The target was a bacterial toxin of the BrnT family, and the binder was a 122-residue nanobody.

Target sequence: MDDIILAECIGFEWDDGNRIKNRIKHEVLHWECEQVFFNSPILIQQDVKHSQCETRYYILGQTDAGRKLFIVFTIRNQLVRVISARDMSKKERYAYEKA

Starting nanobody: EVQLQASGGGLVQAGGSLRLSCAASGSSLLIVFRAWYRQSPGKERELVAKSLGRMKYYADSVKGRFTISNDAAKNTVDLQMNSLKPEDTAVYYCNAQWFQSTDGILISEDVWGQGTQVTVSS

Structure prediction before any mutation:
Amino acid sequence: MDDIILAECIGFEWDDGNRIKNRIKHEVLHWECEQVFFNSPILIQQDVKHSQCETRYYILGQTDAGRKLFIVFTIRNQLVRVISARDMSKKERYAYEKA
Amino acid sequence: EVQLQASGGGLVQAGGSLRLSCAASGSSLLIVFRAWYRQSPGKERELVAKSLGRMKYYADSVKGRFTISNDAAKNTVDLQMNSLKPEDTAVYYCNAQWFQSTDGILISEDVWGQGTQVTVSS
Repeated sequence: MDDIILAECIGFEWDDGNRIKNRIKHEVLHWECEQVFFNSPILIQQDVKHSQCETRYYILGQTDAGRKLFIVFTIRNQLVRVISARDMSKKERYAYEKA
Repeated sequence: EVQLQASGGGLVQAGGSLRLSCAASGSSLLIVFRAWYRQSPGKERELVAKSLGRMKYYADSVKGRFTISNDAAKNTVDLQMNSLKPEDTAVYYCNAQWFQSTDGILISEDVWGQGTQVTVSS
């Protein structure tokens, strides 16, 4: 994994598709997703299974309120594009808290 | 190991300006974002400004007045504070997140600098 995958990013890319989907499906607001990237700690890993054409990553982290999220994202034109966002599973929460 | 040192605090009149600087020393390939926090007496430490790559975030109370900037050549993060108000009086702390890579997983760890006092008189 590149050591500084976020270092060249200049913002987030939102449209109705990715913003509304996560709100409806998982009750995750787009600003909650953005907060995860700015709060500590975070864990980031490449999602090799789904990185065939476009490299995907997932991030484990927290919102300002401490809500623990699992977010799948990619980087397009130096913008973070959230593909999906949901609460962490029990296994993910355990791995996050252990780290 | 990364170490942080903040400087540039002091006493200034309302409406004035100060520039805080935070120098990182020690070796780390994975310092990705840096931040400034502040703490007033009797209050919790609050985020003032944060940069992640070229993405920048500011607390509402400082937007338009404060600017965070990075200088990769000097390995510093600076906070330019303009139009200072008495309510900006606080101890200012710099923070960096650096990442360790283990088995393809990046895990962040916080490092804090010592605080620098900013006092804004009316």

The site comprised the target's N-terminal segment (Asp2 to Phe12), the helix bearing Phe37 and Phe38, a short loop through Ser40, and the strand from Ile42 to Gln46. In the starting complex, the nanobody's CDR1 touched the N-terminal segment and Ile42, CDR2 covered Phe38 and the Cys9–Phe12 loop, and CDR3 ran along the strand. Residues were numbered sequentially along each chain, without an antibody numbering scheme. All structures and outcomes described here were computed, and none was measured in the laboratory. Each variant was made from the current lead, initially the starting nanobody, and compared with it. Mutations always refer to the binder.

Ser108→Gly, in CDR3, was predicted to be deleterious. The serine had paired backbone to backbone with target Ile42 and also hydrogen-bonded to that residue's backbone through its side chain. The glycine variant could not be placed reliably, so its contacts were unknown, but losing the hydroxyl and adding flexibility may have loosened the pairing. The starting design remained the lead.

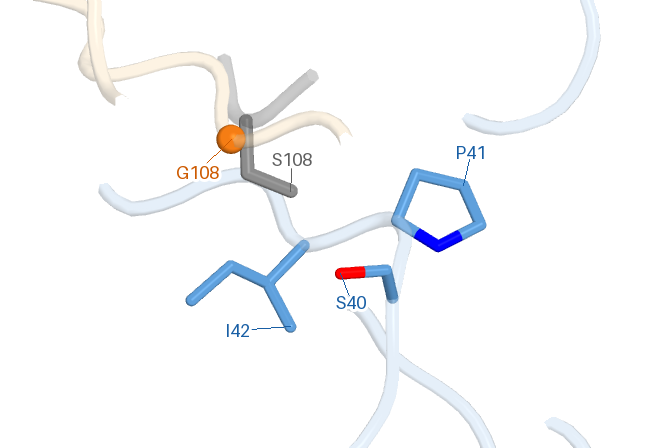
Ser108→Gly beside target Ser40, Pro41 and Ile42, with the old side chain in gray, the new one in orange and target residues in blue. Each close-up shows one of several predicted models, with close polar atoms joined by dashes; a bond that most other predictions lack is treated as absent in the text.

With Leu30→Ile in CDR1 and Gly104→Arg in CDR3, computed binding went down. Leu30 had rested against target Asp3, while Gly104 had only grazed Met1, Ile44 and Gln45. The modelled arrangement was too uncertain to show new contacts or implicate either mutation, and both were dropped.

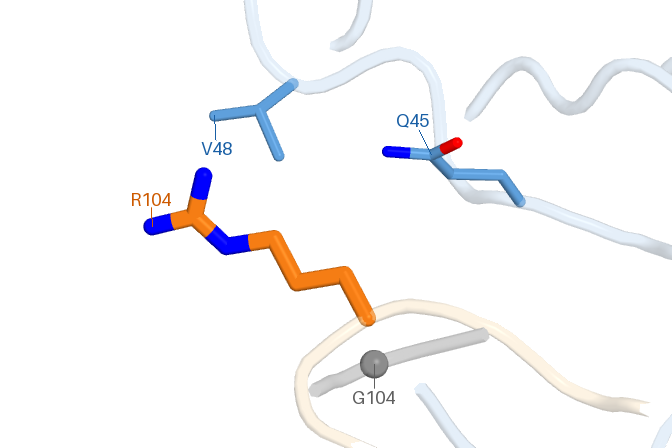
Gly104→Arg with target Gln45 and Val48.

The combination of Leu30→Asn, Met55→Val and Leu106→Phe was predicted to be neutral. Asn30 contacted target Ile4 instead of Asp3. In CDR2, the shorter Val55 kept Gly11, Phe12 and Phe38 but lost Ile10 and Cys9, including the backbone hydrogen bond to the latter. Phe106 preserved the backbone pairing with Ile44 and reached Asp3 and Ile4. Gains and losses may have cancelled, and the lead was unchanged.

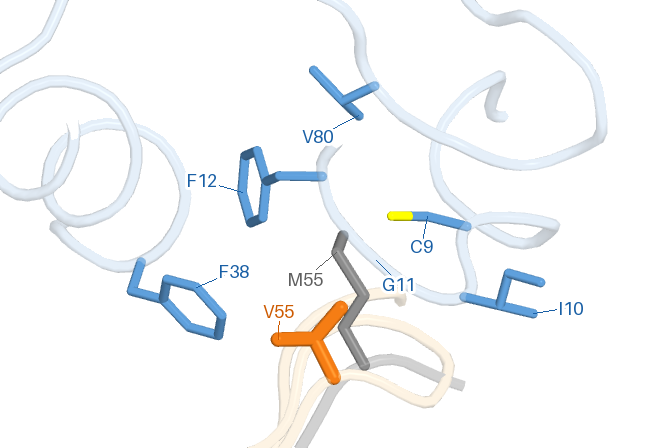
Met55→Val with target Cys9 to Phe12, Phe38 and Val80.

A variant carrying Val32→Tyr, Tyr57→Arg and Leu106→Trp, one in each CDR, was predicted to bind better. Val32 had touched target Ile4, whereas Tyr32 lay against Leu6, Phe37 and Ile42 and hydrogen-bonded to the Phe37 backbone. Binder Tyr57 had hardly reached Phe38, but the arginine leaned on that ring and formed a salt bridge with Glu34. Trp106 added side-chain contact with Ile4 and Ile44 to the existing backbone pairing. Broader hydrophobic coverage and a complementary charge were both plausible contributors, though the effects could not be separated. This variant became the current lead.

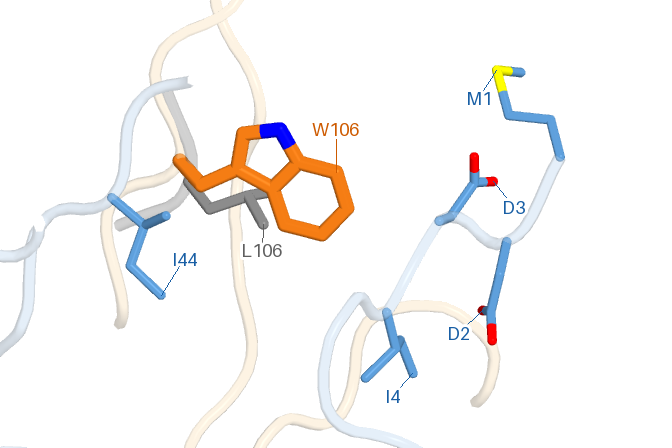
Leu106→Trp with target Met1 to Ile4 and Ile44.

Computed binding held steady when Leu52→Phe was paired with Met55→Val in CDR2. Leu52 had contacted target Leu6, Phe37 and Phe38, and the larger ring extended this to Cys9, Phe12 and Val80. Val55, however, gave up methionine's contacts with Cys9 and Phe12, and binder Tyr32 lost its packing against Phe37. One mutation may have offset the other, and the pair was not adopted.

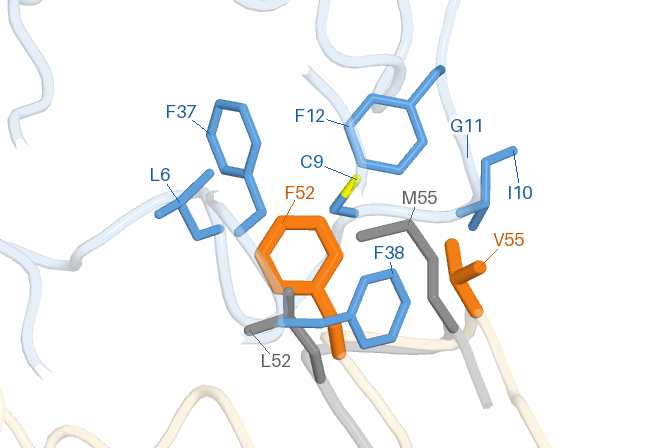
Leu52→Phe and Met55→Val with target Leu6, Cys9 to Phe12, Phe37 and Phe38.

Asp110→Glu, in CDR3, made the modelled interaction stronger. In this background the aspartate only brushed target Ser40, as did the glutamate, which has the same charge and an extra methylene. Binder Trp106 gained a contact with target Tyr57, but the local contacts offered no explanation for the improvement. Glu110 was carried forward.

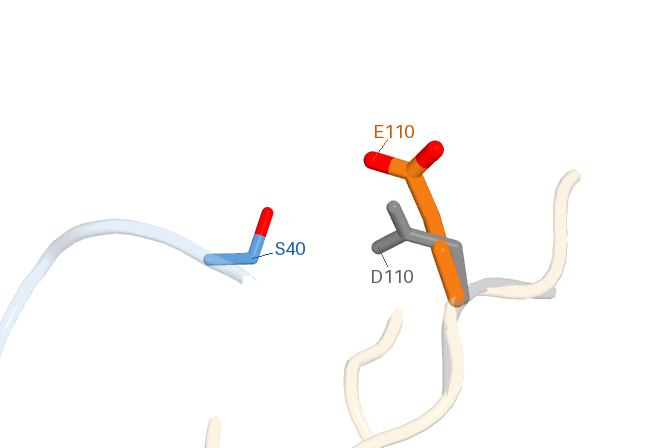
Asp110→Glu with target Ser40.

Phe99→Leu and Glu109→Arg, both in CDR3, were together predicted to be beneficial. Leu99 retained the phenylalanine's contact with target Ile42 and added Ile4, suggesting that a flexible aliphatic side chain fitted well between these isoleucines. Glu109 had lacked any persistent partner, and Arg109 made only glancing contact with target Ala99, although the charge reversal could have acted at longer range. Both mutations entered the lead, which in the process lost a salt bridge between binder Arg54 and target Glu8.

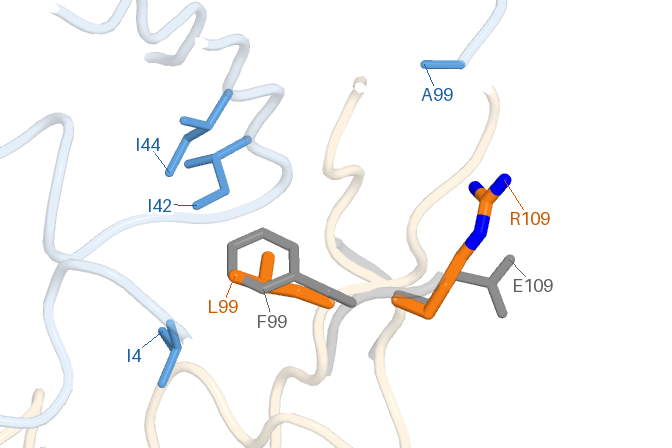
Phe99→Leu and Glu109→Arg with target Ile4, Ile42, Ile44 and Ala99.

Ser108→Gln left the nanobody much less likely to bind, by the model. Glutamine hydrogen-bonded to target Ser40 and lay against Pro41 and Ile42, but both the backbone pairing and the side-chain hydrogen bond to Ile42 disappeared. Taken with the glycine result, this suggested that the position needed a short polar side chain able to reach the strand's backbone without displacing its own. Ser108 was retained.

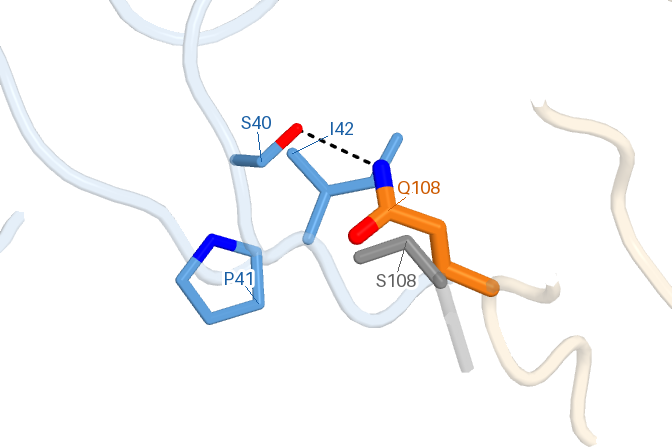
Ser108→Gln with target Ser40, Pro41 and Ile42.

Computed binding fell sharply with Phe33→Tyr in CDR1 and Leu99→Ile in CDR3. Tyr33 contacted target Phe38 just as phenylalanine had. Ile99 lost the leucine's contacts with Ile4 and Ile42 and merely skimmed Asp3. Branching closer to the backbone may have kept it from reaching that hydrophobic surface, although a cost from the added tyrosine hydroxyl could not be excluded. Neither mutation was kept.

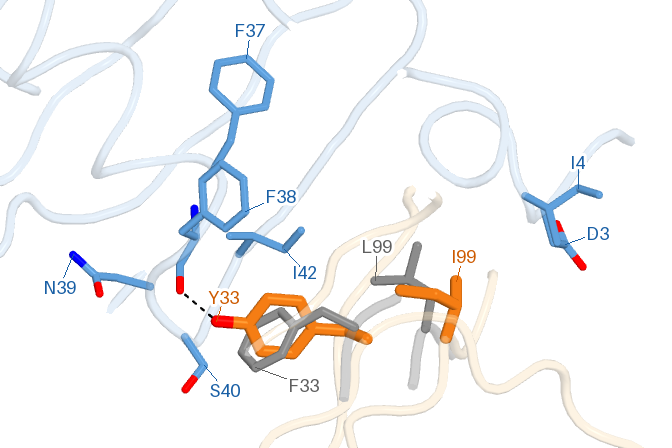
Phe33→Tyr and Leu99→Ile with target Asp3, Ile4, Phe37 to Ser40 and Ile42.

Combining Phe33→Thr with Leu52→Phe made the modelled interaction much stronger. The small threonine gave up contact with target Phe38 and only lightly touched Phe37. Phe52 kept the leucine's contacts with both rings and added Cys9, Phe12 and Val80, filling out a hydrophobic patch. Nearby, the backbone hydrogen bond of binder Arg54 moved from target Cys9 to Ile10, and binder Gln97 bonded to the Asn39 backbone. Because Phe52 had earlier been part of a neutral variant, its value probably depended on context, such as room freed at position 33 or the retention of Met55. This variant became the current lead.

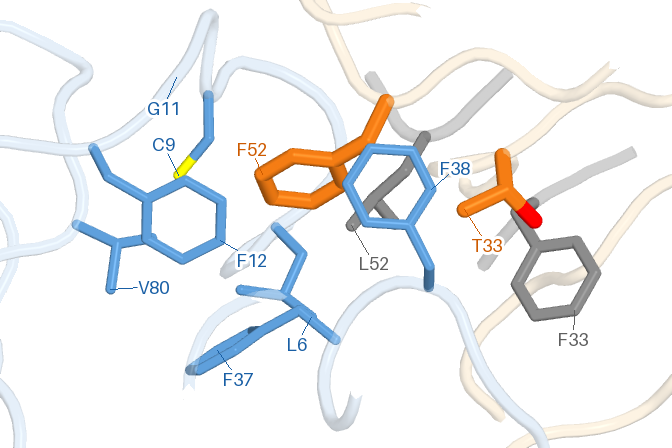
Leu52→Phe and Phe33→Thr with target Leu6, Cys9, Gly11, Phe12, Phe37, Phe38 and Val80.

The variant with Phe52→Tyr and Glu110→His was predicted to bind far worse. Tyr52 kept target Phe12 and Phe38 and picked up Leu6, but lost Cys9, Phe37 and Val80. His110 formed a hydrogen bond to Ser40 that glutamate had not made, while binder Gln97 lost its bond to Asn39. A hydroxyl within the hydrophobic patch was a plausible cause, but this variant alone could not distinguish it from the change at 110. The lead stood.

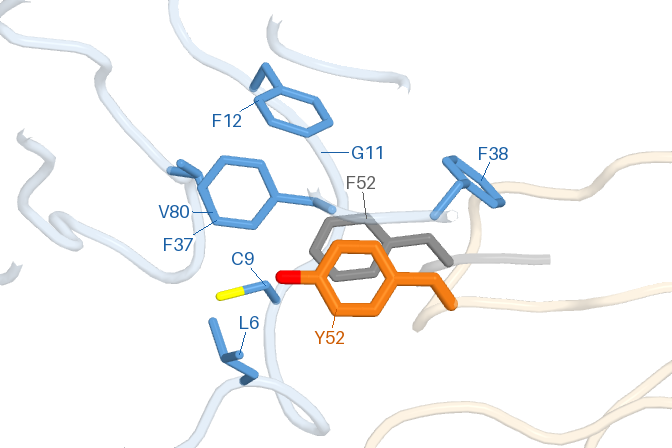
Phe52→Tyr with target Leu6, Cys9, Gly11, Phe12, Phe37, Phe38 and Val80.

Ile31→Leu, Thr33→Arg and Phe52→Trp jointly weakened the modelled interaction. Position 31 lost its marginal contact with target Ala7. Arg33 hydrogen-bonded to Ser40 and to the backbones of Phe37 and Asn39, and Trp52 covered much the same patch as phenylalanine, exchanging Cys9 for Leu6. However, binder Tyr32 left Ile42, and Arg54 and Gln97 lost their bonds to the target backbone. The two bulkier side chains may have displaced their neighbors, and the set was discarded.

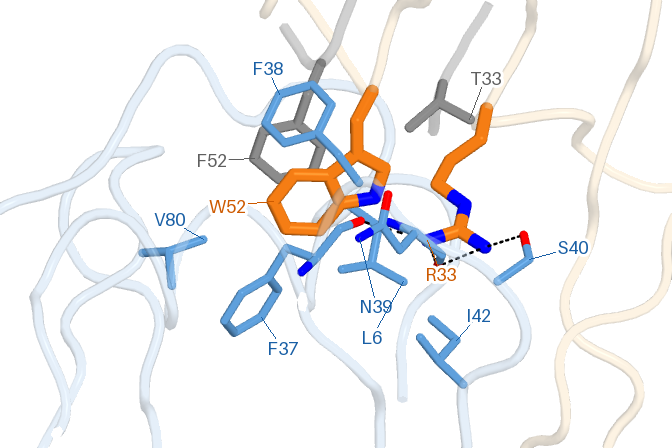
Phe52→Trp and Thr33→Arg with target Leu6, Phe37 to Ser40, Ile42 and Val80.

Ile105→Val, in CDR3, left computed binding essentially unchanged. Valine contacted target Leu43 and Gln45 as isoleucine had, so the extra carbon appeared dispensable. Both residues are β-branched and well suited to an extended strand. The lead kept Ile105.

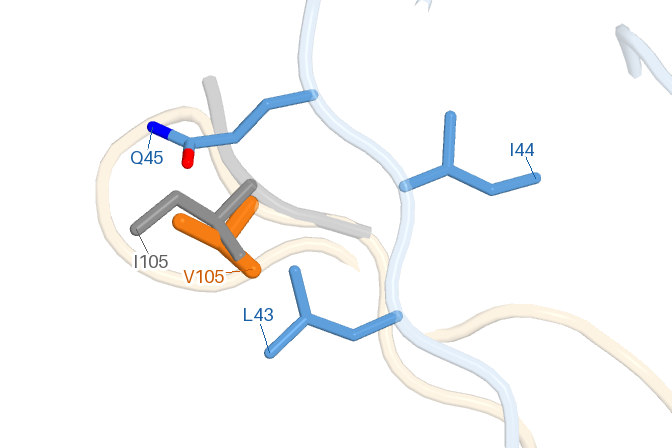
Ile105→Val with target Leu43, Ile44 and Gln45.

With Gln97→Gly and Trp98→Tyr in CDR3, the nanobody was about as likely to bind, by the model. Glycine removed the hydrogen bond to the target Asn39 backbone, and neither aromatic residue at 98 had a lasting contact. Binder Glu110 gained a hydrogen bond to Ser40, so the Gln97 bond was apparently either minor or replaceable. These mutations were not carried forward.

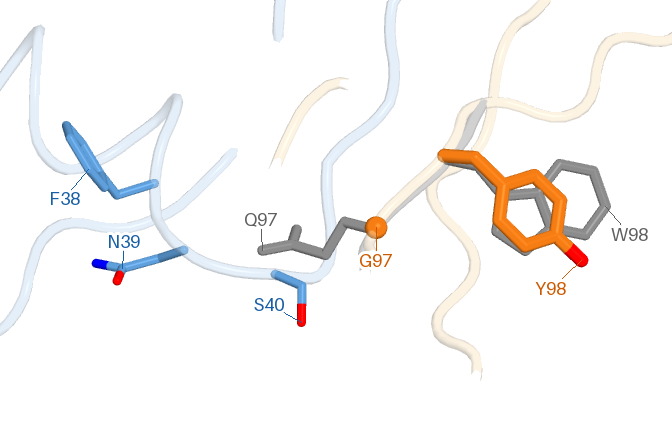
Gln97→Gly and Trp98→Tyr with target Phe38, Asn39 and Ser40.

Phe52→Tyr on its own was predicted to be strongly deleterious. The ring still met target Phe37 and Phe38 but withdrew from Cys9, Phe12 and Val80, and binder Lys50 lost its packing against Phe38. A single hydroxyl was thus sufficient for a large predicted loss, presumably because the patch offered it neither space nor a good polar partner. It could also have accounted for the earlier result with His110. Phe52 stayed in the lead.

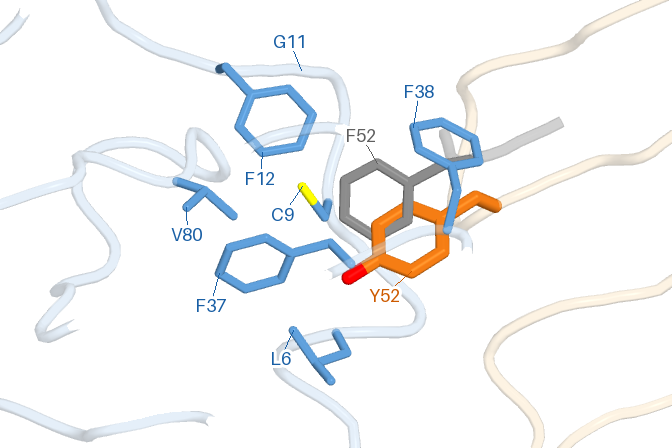
Phe52→Tyr with target Leu6, Cys9, Gly11, Phe12, Phe37, Phe38 and Val80.

Arg57→Phe in CDR2 together with Ser101→Arg in CDR3 was predicted to bind worse. Phe57 contacted target Phe38 as arginine had, and Arg101 remained peripheral, near Asp2 and Asp3. Within CDR2, Lys50 lost its hydrogen bond to the Phe38 backbone, Met55 lost contact with Phe38, and Phe52 lost Phe37. The new ring may have disturbed the fit around the target helix, though neither mutation was isolated. Both were set aside.

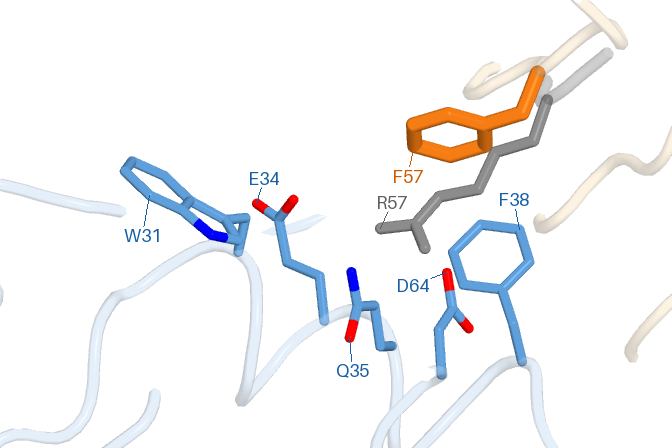
Arg57→Phe with target Trp31, Glu34, Gln35, Phe38 and Asp64.

A large drop in computed binding followed Leu30→Ile, Leu99→Trp and Gly104→Asn. Ile30 preserved the contacts with target Asp3 and Ile4, and Asn104 turned a marginal contact into a backbone hydrogen bond with Gln46. Trp99 kept Leu6 but exchanged Ile42 for Asp3 and Ile44. Meanwhile binder Tyr32 lost Leu6, and Phe52 lost Cys9 and Phe12. The large indole may have shifted the binder off the hydrophobic patch, but the three effects could not be told apart. The lead was unchanged.

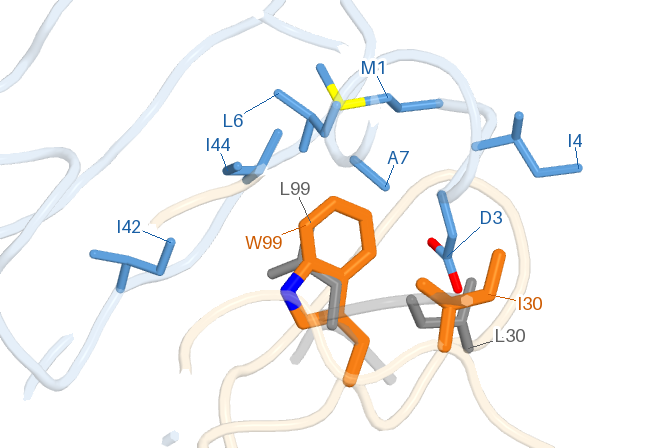
Leu99→Trp and Leu30→Ile with target Met1, Asp3, Ile4, Leu6, Ala7, Ile42 and Ile44.

Leu99→Asn alone made the modelled interaction much weaker. Leucine had nestled against target Leu6 and Ile42, whereas asparagine only skirted Asp3, Ile42 and Ile44. Since the two side chains are similar in shape, the loss pointed to a need for nonpolar character at this position. Leu99 was retained.

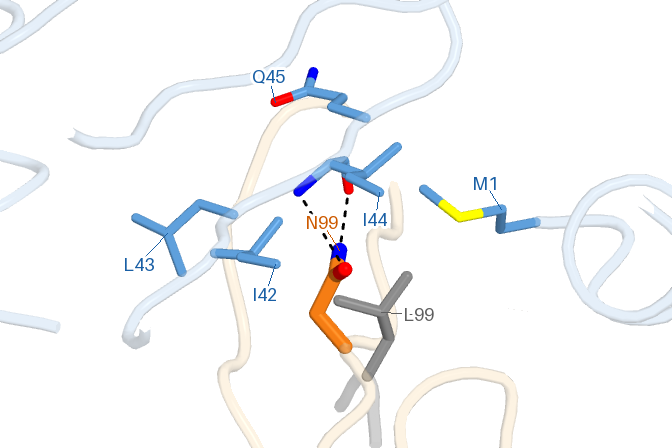
Leu99→Asn with target Met1 and Ile42 to Gln45, with the old binder superimposed on the new pose.

Gly104→Ile with Ile105→Leu was predicted to have no appreciable effect. Ile104 stayed at the margin near target Gln45, and Leu105 touched Leu43 and Gln45 more loosely than isoleucine had, while binder Ile107 regained contact with Leu43. This end of CDR3 appeared to tolerate aliphatic substitutions, and the lead was kept.

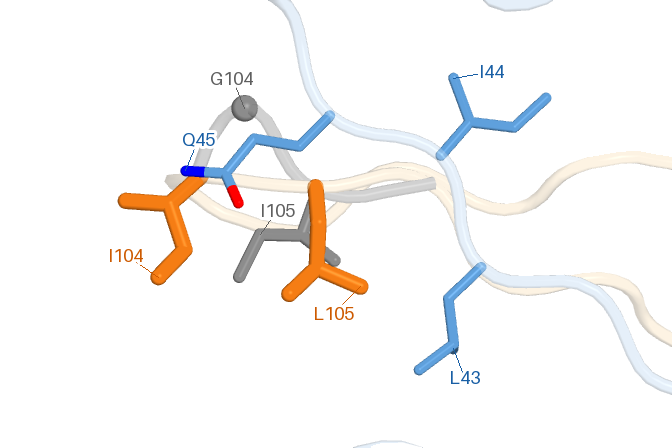
Ile105→Leu and Gly104→Ile with target Leu43, Ile44 and Gln45.

The best design overall was the lead obtained with Phe33→Thr and Leu52→Phe, which also carried Val32→Tyr, Tyr57→Arg, Phe99→Leu, Leu106→Trp, Glu109→Arg and Asp110→Glu. It was predicted to bind far better than the starting nanobody, and its interface was modelled with confidence.

Final nanobody: EVQLQASGGGLVQAGGSLRLSCAASGSSLLIYTRAWYRQSPGKERELVAKSFGRMKRYADSVKGRFTISNDAAKNTVDLQMNSLKPEDTAVYYCNAQWLQSTDGIWISREVWGQGTQVTVSS

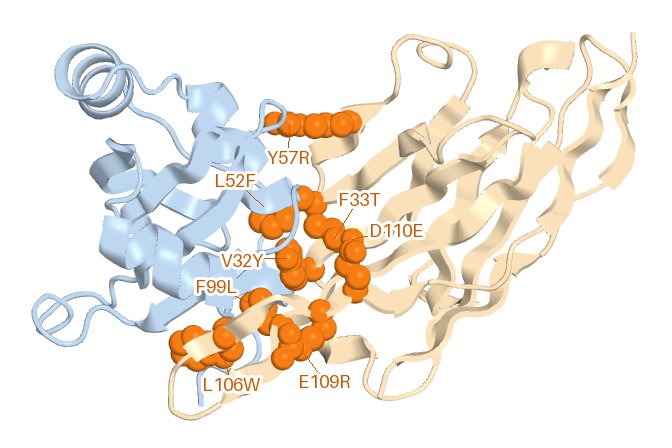
The final complex, with the target in pale blue, the binder in pale orange and side chains that differ from the start as orange spheres.

Overall, the predictions favored a binder that covered two hydrophobic surfaces and paired with the target's strand. The patch formed by target Cys9, Phe12, Phe37, Phe38 and Val80 was best served by phenylalanine at binder position 52, accompanied by a small threonine at 33 and with Lys50, Met55 and Arg57 around target Phe38. The surface at target Leu6 and Ile42 favored leucine at binder position 99, alongside Tyr32. On the strand, binder Ser108 supplied a short hydrogen-bonding side chain and backbone pairing with Ile42, while the large aromatic Trp106 paired with Ile44 and reached toward the target's N-terminus. Glutamate was preferred to aspartate at 110 for reasons that remained unclear, and positions 97, 98, 104 and 105 accepted some substitutions.

The clearest changes to avoid, by the model, were a hydroxyl on the ring at 52, a polar amide at 99, and glycine or glutamine at 108. Isoleucine or tryptophan at 99 and added bulk at 33 and 52 were also disfavored, though only in combination with other mutations. New hydrogen bonds did not rescue predicted binding in variants that disturbed the hydrophobic fit or the strand pairing.